# Side-chain preferences of a minibinder designed against HypA

The surface covered by the binder lay across strands and neighbouring loops of bacterial HypA, a nickel metallochaperone involved in hydrogenase maturation. It presented a mixture of hydrophobic and charged side chains.

Target sequence: MHERGLIAGVIAEVVERAGGGRVGRVVVTVGPEVDPLVVKTAWLSEVTGTTAETAELVVQETLDTMRCFTCGIEYEGGKLDPCPDCGRDGLVIRAAPEVALKSWDPA

Starting sequence of the 71-residue minibinder: NNNRYVEVGGIEIEKFEYKVLRYLAKETKSLEEMIEFLKSMGVEEEYIEKIVKIVEEKFGDFELMRKIMLQ

Co-folded model of the target and the binder:
Amino acid sequence: MHERGLIAGVIAEVVERAGGGRVGRVVVTVGPEVDPLVVKTAWLSEVTGTTAETAELVVQETLDTMRCFTCGIEYEGGKLDPCPDCGRDGLVIRAAPEVALKSWDPA
Amino acid sequence: NNNRYVEVGGIEIEKFEYKVLRYLAKETKSLEEMIEFLKSMGVEEEYIEKIVKIVEEKFGDFELMRKIMLQ
């Protein structure tokens, strides 16, 4: 349900930017905690009846920015990923957006 | 069921929250000190606010959270 609202917002933005033209391709990013299949399923449900109905959806995975508590390095990953240098825990310092529009193309 | 969750002191939180709060309990002695530490680590304000809310809503205050995490 949450992912459905986010993807509906992406569709509304793309449809608006297309200015009444048909949309051929949309690229979205998802954060490390978001299942791409859930996003794809929500897309199919929300896109019906819009000018993006037949668009190709591309889902790209992104990562959070983490910092190791112990050695202080920054690394990319999910919230439970250990520091690649020392193997100890890290803290998320910048979370990737859960779902975000990256790009789109007209049909 | 909840590989994502742990229980500490009768309180259910996510595993990553537990790891962060336990570290903060060891490194800081007040809510203000915790917030300044998180800022010094480069944590975005929105995420700092989320951590503060977890401390306040699930534990009541920093002192109670610290006692629970350091038992």
């Amino acid at each position: 349900m949450h992912e459905r609202g986010l993807i509906a917002g992406v569709i509304a933005e793309v449809v608006e930017r297309a200015g009444g033209g048909r949309v051929g391709r949309v690229v979205v990013t998802v954060g490390p905690e978001v299942d791409p299949l859930v996003v794809k399923t929500a897309w199919l449900s929300e896109v019906t009846g819009t000018t993006a109905e037949t668009a190709e959806l591309v889902v790209q995975e992104t990562l959070d920015t983490m910092r190791c508590f112990t050695c202080g390095i920054e690394y990319e990953g999910g919230k439970l990923d250990p520091c690649p240098d020392c193997g100890r825990d890290g803290l998320v310092i910048r979370a990737a957006p859960e779902v975000a529009l990256k790009s789109w193309d007209p049909a | 069921n909840n590989n994502r969750y742990v229980e500490v002191g009768g309180i259910e939180i996510e595993k990553f929250e537990y790891k962060v709060l336990r570290y903060l309990a060891k490194e800081t002695k007040s809510l203000e000190e915790m917030i300044e530490f998180l800022k010094s680590m480069g944590v975005e304000e929105e995420y700092i606010e989320k951590i503060v809310k977890i401390v306040e809503e699930k534990f009541g205050d920093f002192e109670l959270m610290r006692k629970i995490m350091l038992q």

All structures and effects on binding were computed rather than measured. Each candidate was made from the best design so far and compared with it, and replacements were carried forward only where stated.

## The third helix and the contact with target Asp89

The first candidate carried Y47N in the binder's third helix, where Tyr47 rested against the target's strand residue Val92. Predicted binding remained comparable. Asn47 exchanged that packing for a hydrogen bond to the backbone of target Ile93, and the two effects may have balanced.

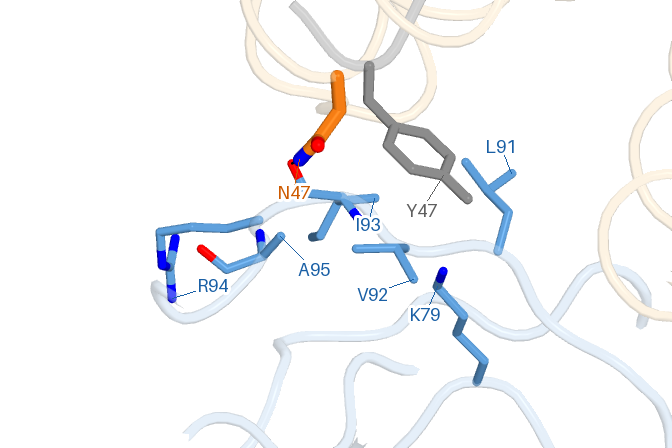
Y47N beside target Val92 and Ile93, with the old side chain in gray, the new one in orange and target residues in blue. Here and below, any dashes link polar atoms that lie close in one sampled model; the text follows the consensus of the predictions, so the two can differ.

K19R altered a first-helix lysine that touched the target's loop residues Leu80 and Asp89, forming a salt bridge with the latter. With this replacement, the binder was expected to bind as before. Arg19 added a hydrogen bond to the Leu80 backbone but kept the same charge and partners, which probably made the residues interchangeable.

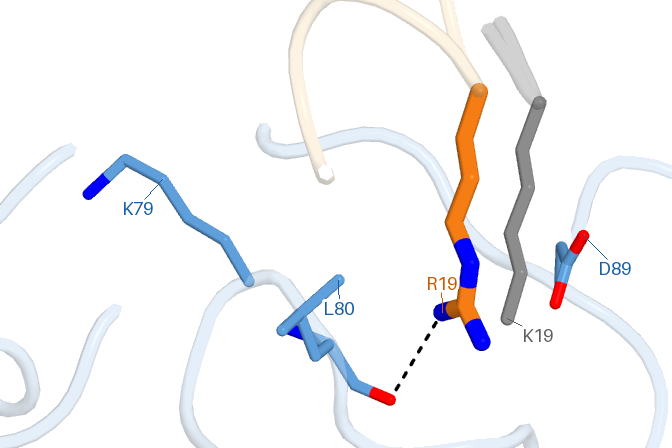
K19R with target Lys79, Leu80 and Asp89.

## The first helix and the target loop at Lys79

F16L replaced a first-helix phenylalanine that lay against Lys79 and Leu80 in a target loop. According to the structural model, binding decreased sharply. The binder could not be placed reliably, so no contacts were available to explain the loss.

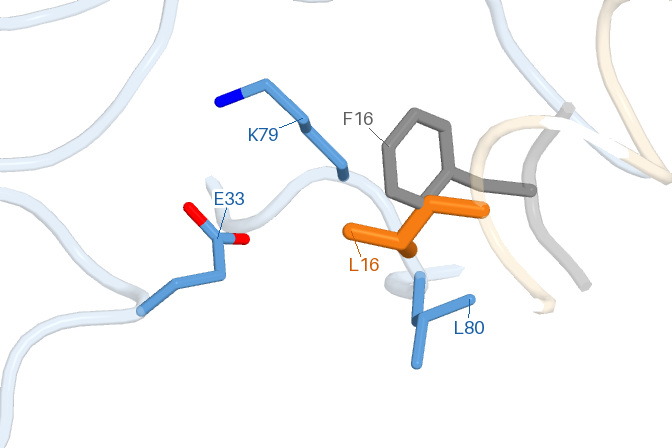
F16L with target Glu33, Lys79 and Leu80.

F16N exchanged the same ring for a small amide. Predicted affinity was maintained. Asn16 still touched target Lys79 and Leu80, while binder Lys19 gained a possibly compensating hydrogen bond to the Lys79 backbone.

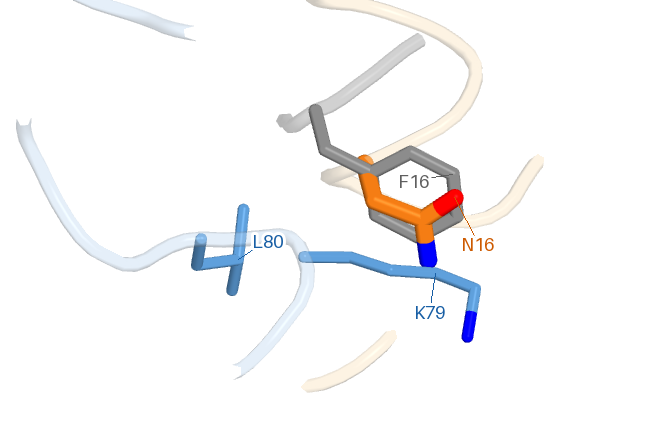
F16N beside target Lys79 and Leu80.

F16S shortened that side chain further. Introducing it was predicted to leave binding intact. Serine also reached both target loop residues, suggesting that the phenyl ring contributed little there.

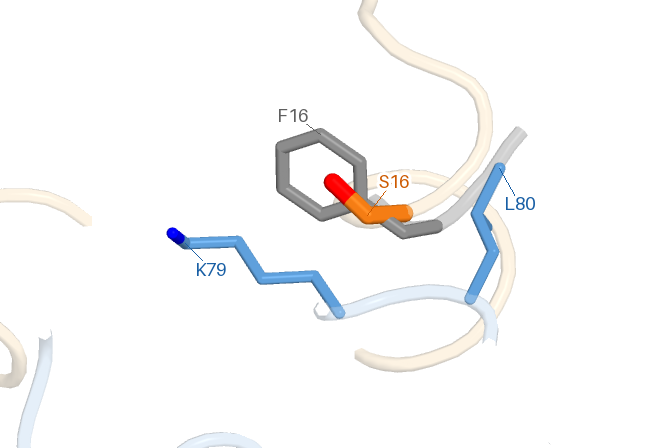
F16S beside target Lys79 and Leu80.

F16Y added a hydroxyl group to the ring. The replacement was beneficial for modelled binding and was carried forward. Tyr16 kept its contact with target Lys79 but left Leu80 for Val92, hydrogen bonding to that residue's backbone. Binder Glu14 gained a salt bridge to target Lys79, while binder Glu44 lost one to target Arg94. The hydroxyl plausibly anchored the ring to an available backbone group on the strand.

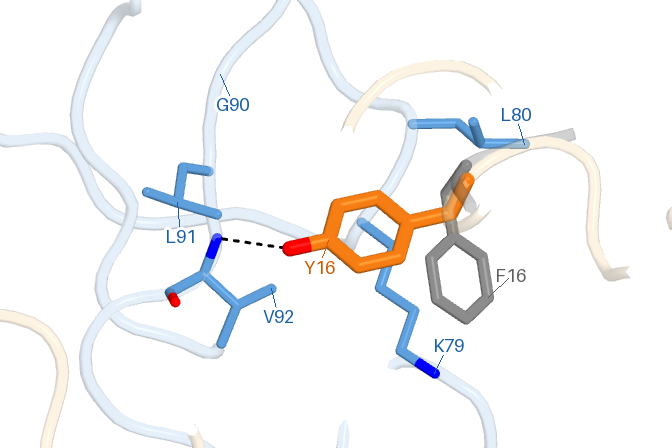
F16Y among target Lys79, Leu80, Leu91 and Val92.

## The target strand around Val92 and its flanking loops

Y47N was revisited with Tyr16 present, again removing a ring from target Val92. Predicted binding improved, and the replacement was kept. Asn47 only grazed the target from Val92 to Ala95, but binder Glu44 recovered its salt bridge to target Arg94. Since this replacement had earlier been neutral, two tyrosines may have crowded each other at Val92.

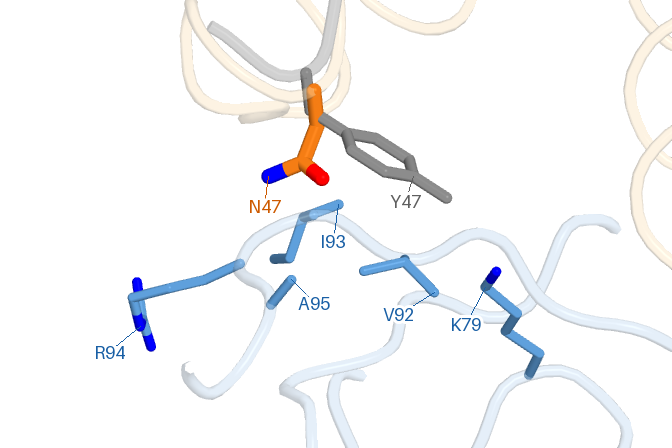
Y47N alongside target Val92, Ile93, Arg94 and Ala95.

Y16W enlarged the binder residue that spanned target Lys79 and Val92. With tryptophan in place, the binder was expected to bind far more loosely. Trp16 lay against target Lys79 and Leu80, without the bond to Val92. The salt bridge from binder Glu14 disappeared, as did contacts of binder Val20 and Tyr23 with target Phe69, suggesting that the bulkier ring shifted the helix.

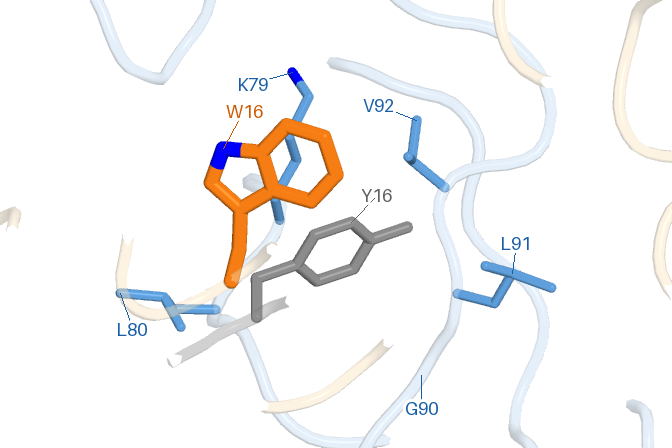
Y16W among target Lys79, Leu80 and Val92.

The next candidate combined Y23V, G42K and N47E. In the binder, first-helix Tyr23 had packed against target Phe69 and hydrogen bonded to its backbone, whereas loop residue Gly42 and Asn47 had only skimmed the region around target Ile93. The model indicated increased binding, and all three replacements were carried forward. Val23 still touched Phe69, now joined by binder Phe37, while Lys42 lay against target Arg67 and Glu47 against target Val92. Broader packing, perhaps through the aliphatic stems of lysine and glutamate, may have helped, but no single replacement could be credited.

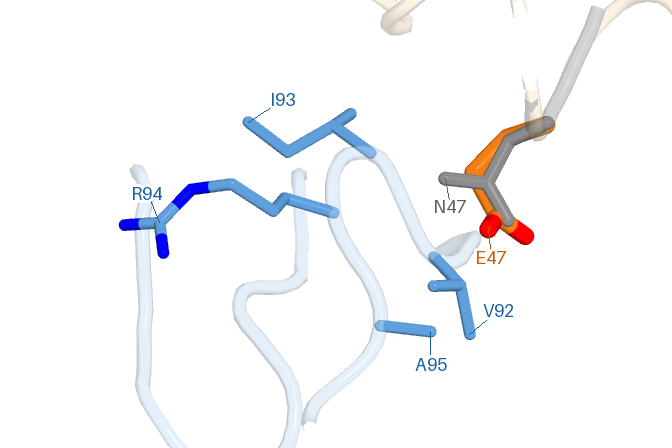
N47E alongside target Val92, Ile93, Arg94 and Ala95.

Y16N, K19M and E47I together altered the binder's hydrogen bond to target Val92, its salt bridge to Asp89 and its third-helix contact with Val92. Predicted affinity fell steeply relative to the best design so far. Asn16 bonded to the backbone of target Lys79 instead, Met19 touched target Phe69 and Asp89 without pairing charges, and Ile47 spread along target Val92 to Arg94. The added hydrophobic contact apparently could not offset the lost polar interactions, although the individual effects were unresolved.

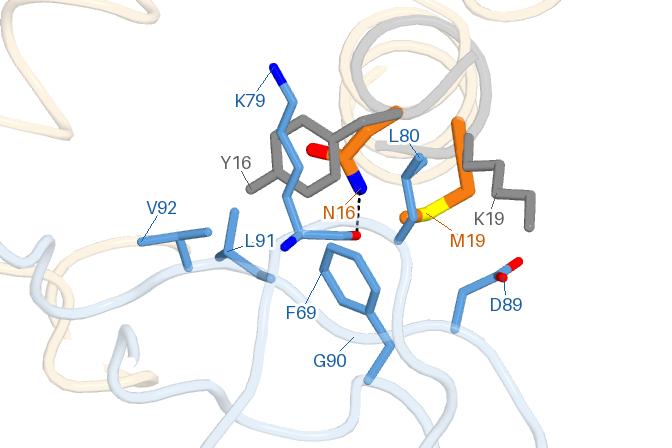
Y16N and K19M with target Phe69, Lys79, Asp89 and Val92.

Another candidate combined R4K, Y16F and E47Y. Arg4, in a binder loop, had formed a salt bridge with target Glu33, while Tyr16 and Glu47 both met target Val92. Introducing the set was predicted to lower binding greatly. No dependable bound arrangement emerged, leaving the structural cause unknown.

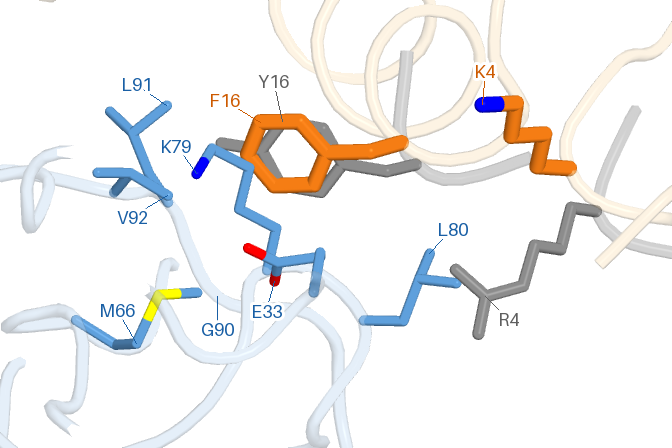
Y16F and R4K with target Glu33, Lys79 and Val92.

Y16F alone removed the hydroxyl from a ring that now contacted target Lys79, Leu91 and Val92. This was detrimental to computed binding. Phe16 retained those neighbours and added target Met66, but lacked the hydrogen bond to Val92, and binder Lys19 lost contact with target Leu80. Because the ring's packing survived, this comparison gave the clearest indication that the hydroxyl itself mattered.

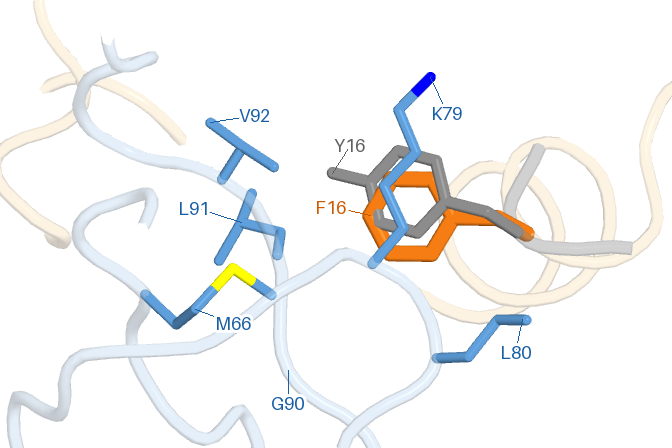
Y16F among target Met66, Lys79, Leu91 and Val92.

Y16E put a flexible, acidic side chain in place of the same tyrosine. Modelled binding deteriorated markedly. Glu16 touched target Lys79 and Leu80 but no longer reached the strand, and binder Glu14 lost its salt bridge. A carboxylate was probably ill suited to the nonpolar surroundings of target Leu91 and Val92, and may have competed with Glu14 for Lys79.

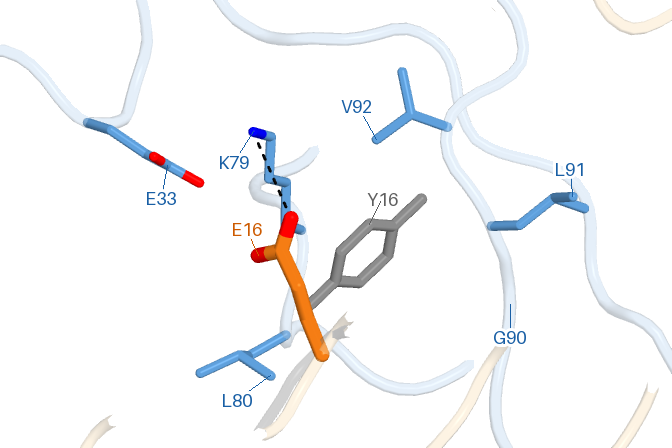
Y16E among target Lys79, Leu80, Leu91 and Val92.

## The binder's loops and adjoining helices

R4G removed the side chain paired with target Glu33. The resulting binder was expected to bind much as before. Gly4 made no persistent contact with the target, implying that the salt bridge was dispensable, as charge pairs exposed to water often are.

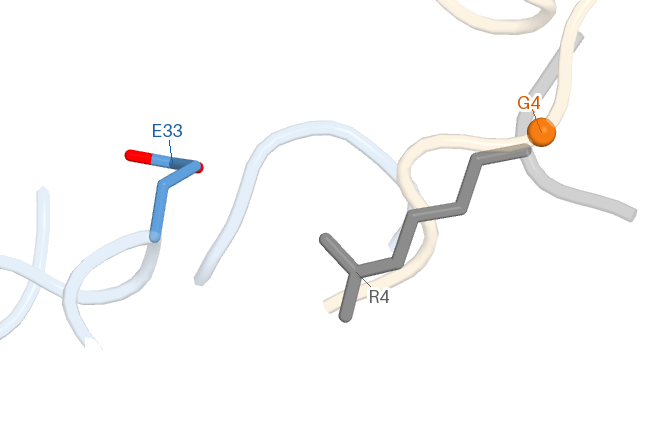
R4G with target Glu33.

V23I, V43R and E44Q were introduced together. Binder Val23 had touched target Phe69, and loop residue Val43 had rested on target Leu91 and Ile93. Its neighbour Glu44 had formed a main-chain hydrogen bond with Ile93 and a salt bridge with target Arg94. According to the model, binding decreased greatly. Ile23 and Arg43 kept the earlier packing partners, and Arg43 added a hydrogen bond to the target's Val92 backbone, but Gln44 lost both polar links. A long, charged residue on this hydrophobic patch may have displaced the loop, although its effect was not isolated.

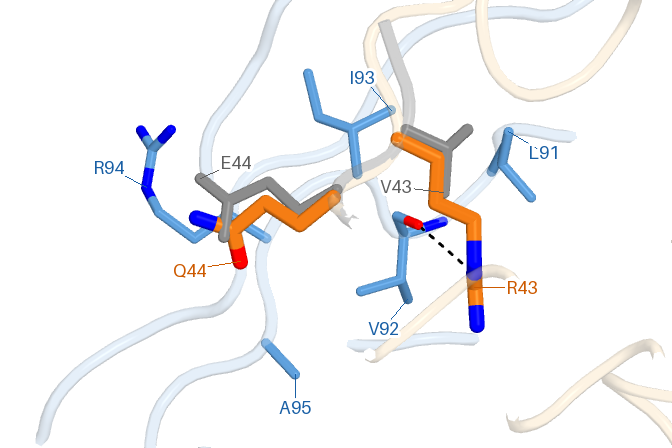
V43R and E44Q along target Leu91 to Ala95.

E44A truncated the glutamate facing target Arg94. Computed affinity was maintained relative to the best design so far. Ala44 lost the contact with Arg94 but preserved the main-chain hydrogen bond to target Ile93. Loss of the salt bridge alone was therefore unlikely to explain the preceding result.

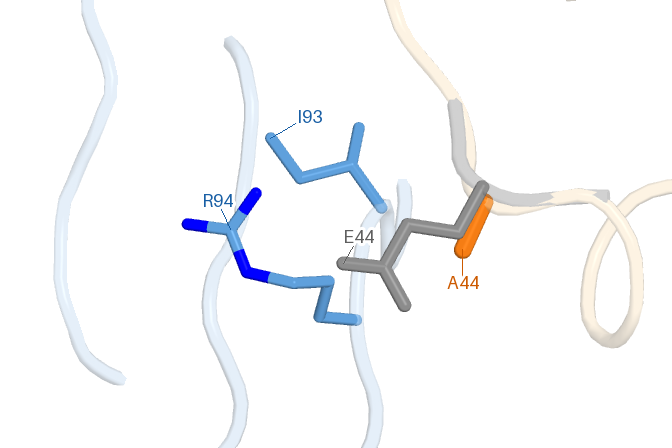
E44A beside target Ile93 and Arg94.

Y16S retained a hydroxyl but removed the ring lying against target Lys79, Leu91 and Val92. Introducing it was predicted to lower binding. Ser16 contacted only target Lys79 and Leu80, presumably being too short to carry its hydroxyl to the Val92 backbone.

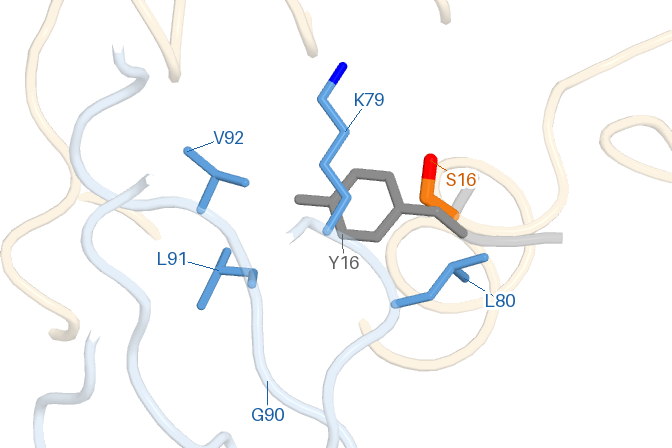
Y16S among target Lys79, Leu80, Leu91 and Val92.

M41L changed a second-helix methionine that packed against target Arg67 and Phe69 and hydrogen bonded to Arg67 through its own backbone. The replacement was neutral for predicted binding. Leu41 reproduced these contacts, suggesting that a hydrophobic residue of similar size sufficed.

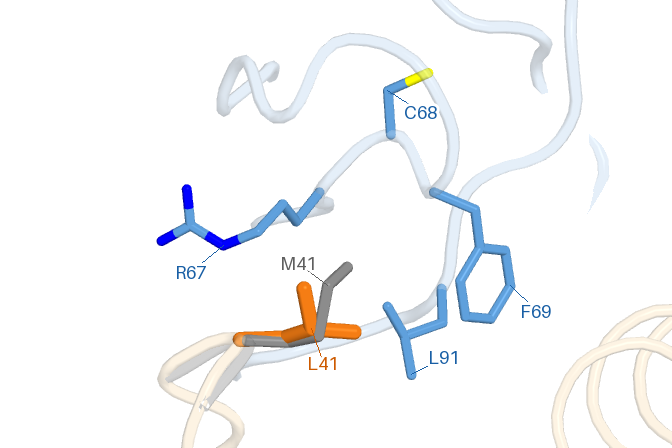
M41L with target Arg67, Cys68, Phe69 and Leu91.

E44D shortened the acidic side chain paired with target Arg94. Modelled binding remained comparable. Asp44 kept both the salt bridge and the main-chain bond to target Ile93, consistent with an undisturbed loop.

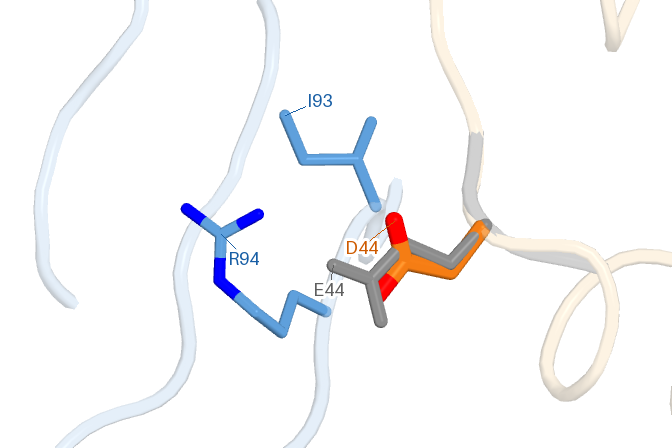
E44D beside target Ile93 and Arg94.

## The interface as a whole

The best design overall carried F16Y, Y23V, G42K and Y47E, the last reached by way of asparagine. Its predicted binding was far better than that of the starting design, and its interface was modelled with confidence.

Final sequence: NNNRYVEVGGIEIEKYEYKVLRVLAKETKSLEEMIEFLKSMKVEEEEIEKIVKIVEEKFGDFELMRKIMLQ

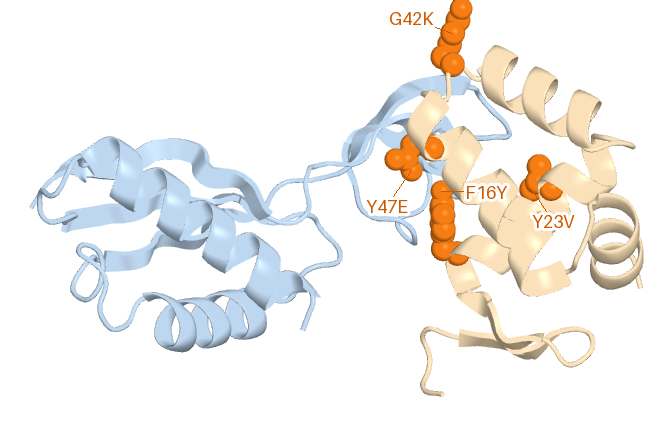
The final complex, with the target in pale blue, the binder in pale orange and side chains differing from the start as orange spheres.

The predictions most clearly favored tyrosine at binder position 16, where it packed against target Lys79, Leu91 and Val92 and hydrogen bonded to the Val92 backbone. They also appeared to favor a binder loop held against the same strand, with a compact hydrophobic residue at position 43 and a main-chain bond from position 44, which glutamate, aspartate or alanine could supply. Hydrophobic binder residues at 20, 23, 37 and 41 covered target Phe69, with leucine serving as well as methionine at 41. Binder Val23, Lys42 and Glu47 were supported only as a group.

Among the binder's charges, Glu14 paired with target Lys79 and either lysine or arginine at 19 suited target Asp89, whereas the salt bridges from positions 4 and 44 were individually dispensable. The predictions disfavored replacing Tyr16 or keeping a second tyrosine at 47 alongside it. On the weaker evidence of combined replacements, they also argued against removing the positive charge at 19 or placing arginine at 43.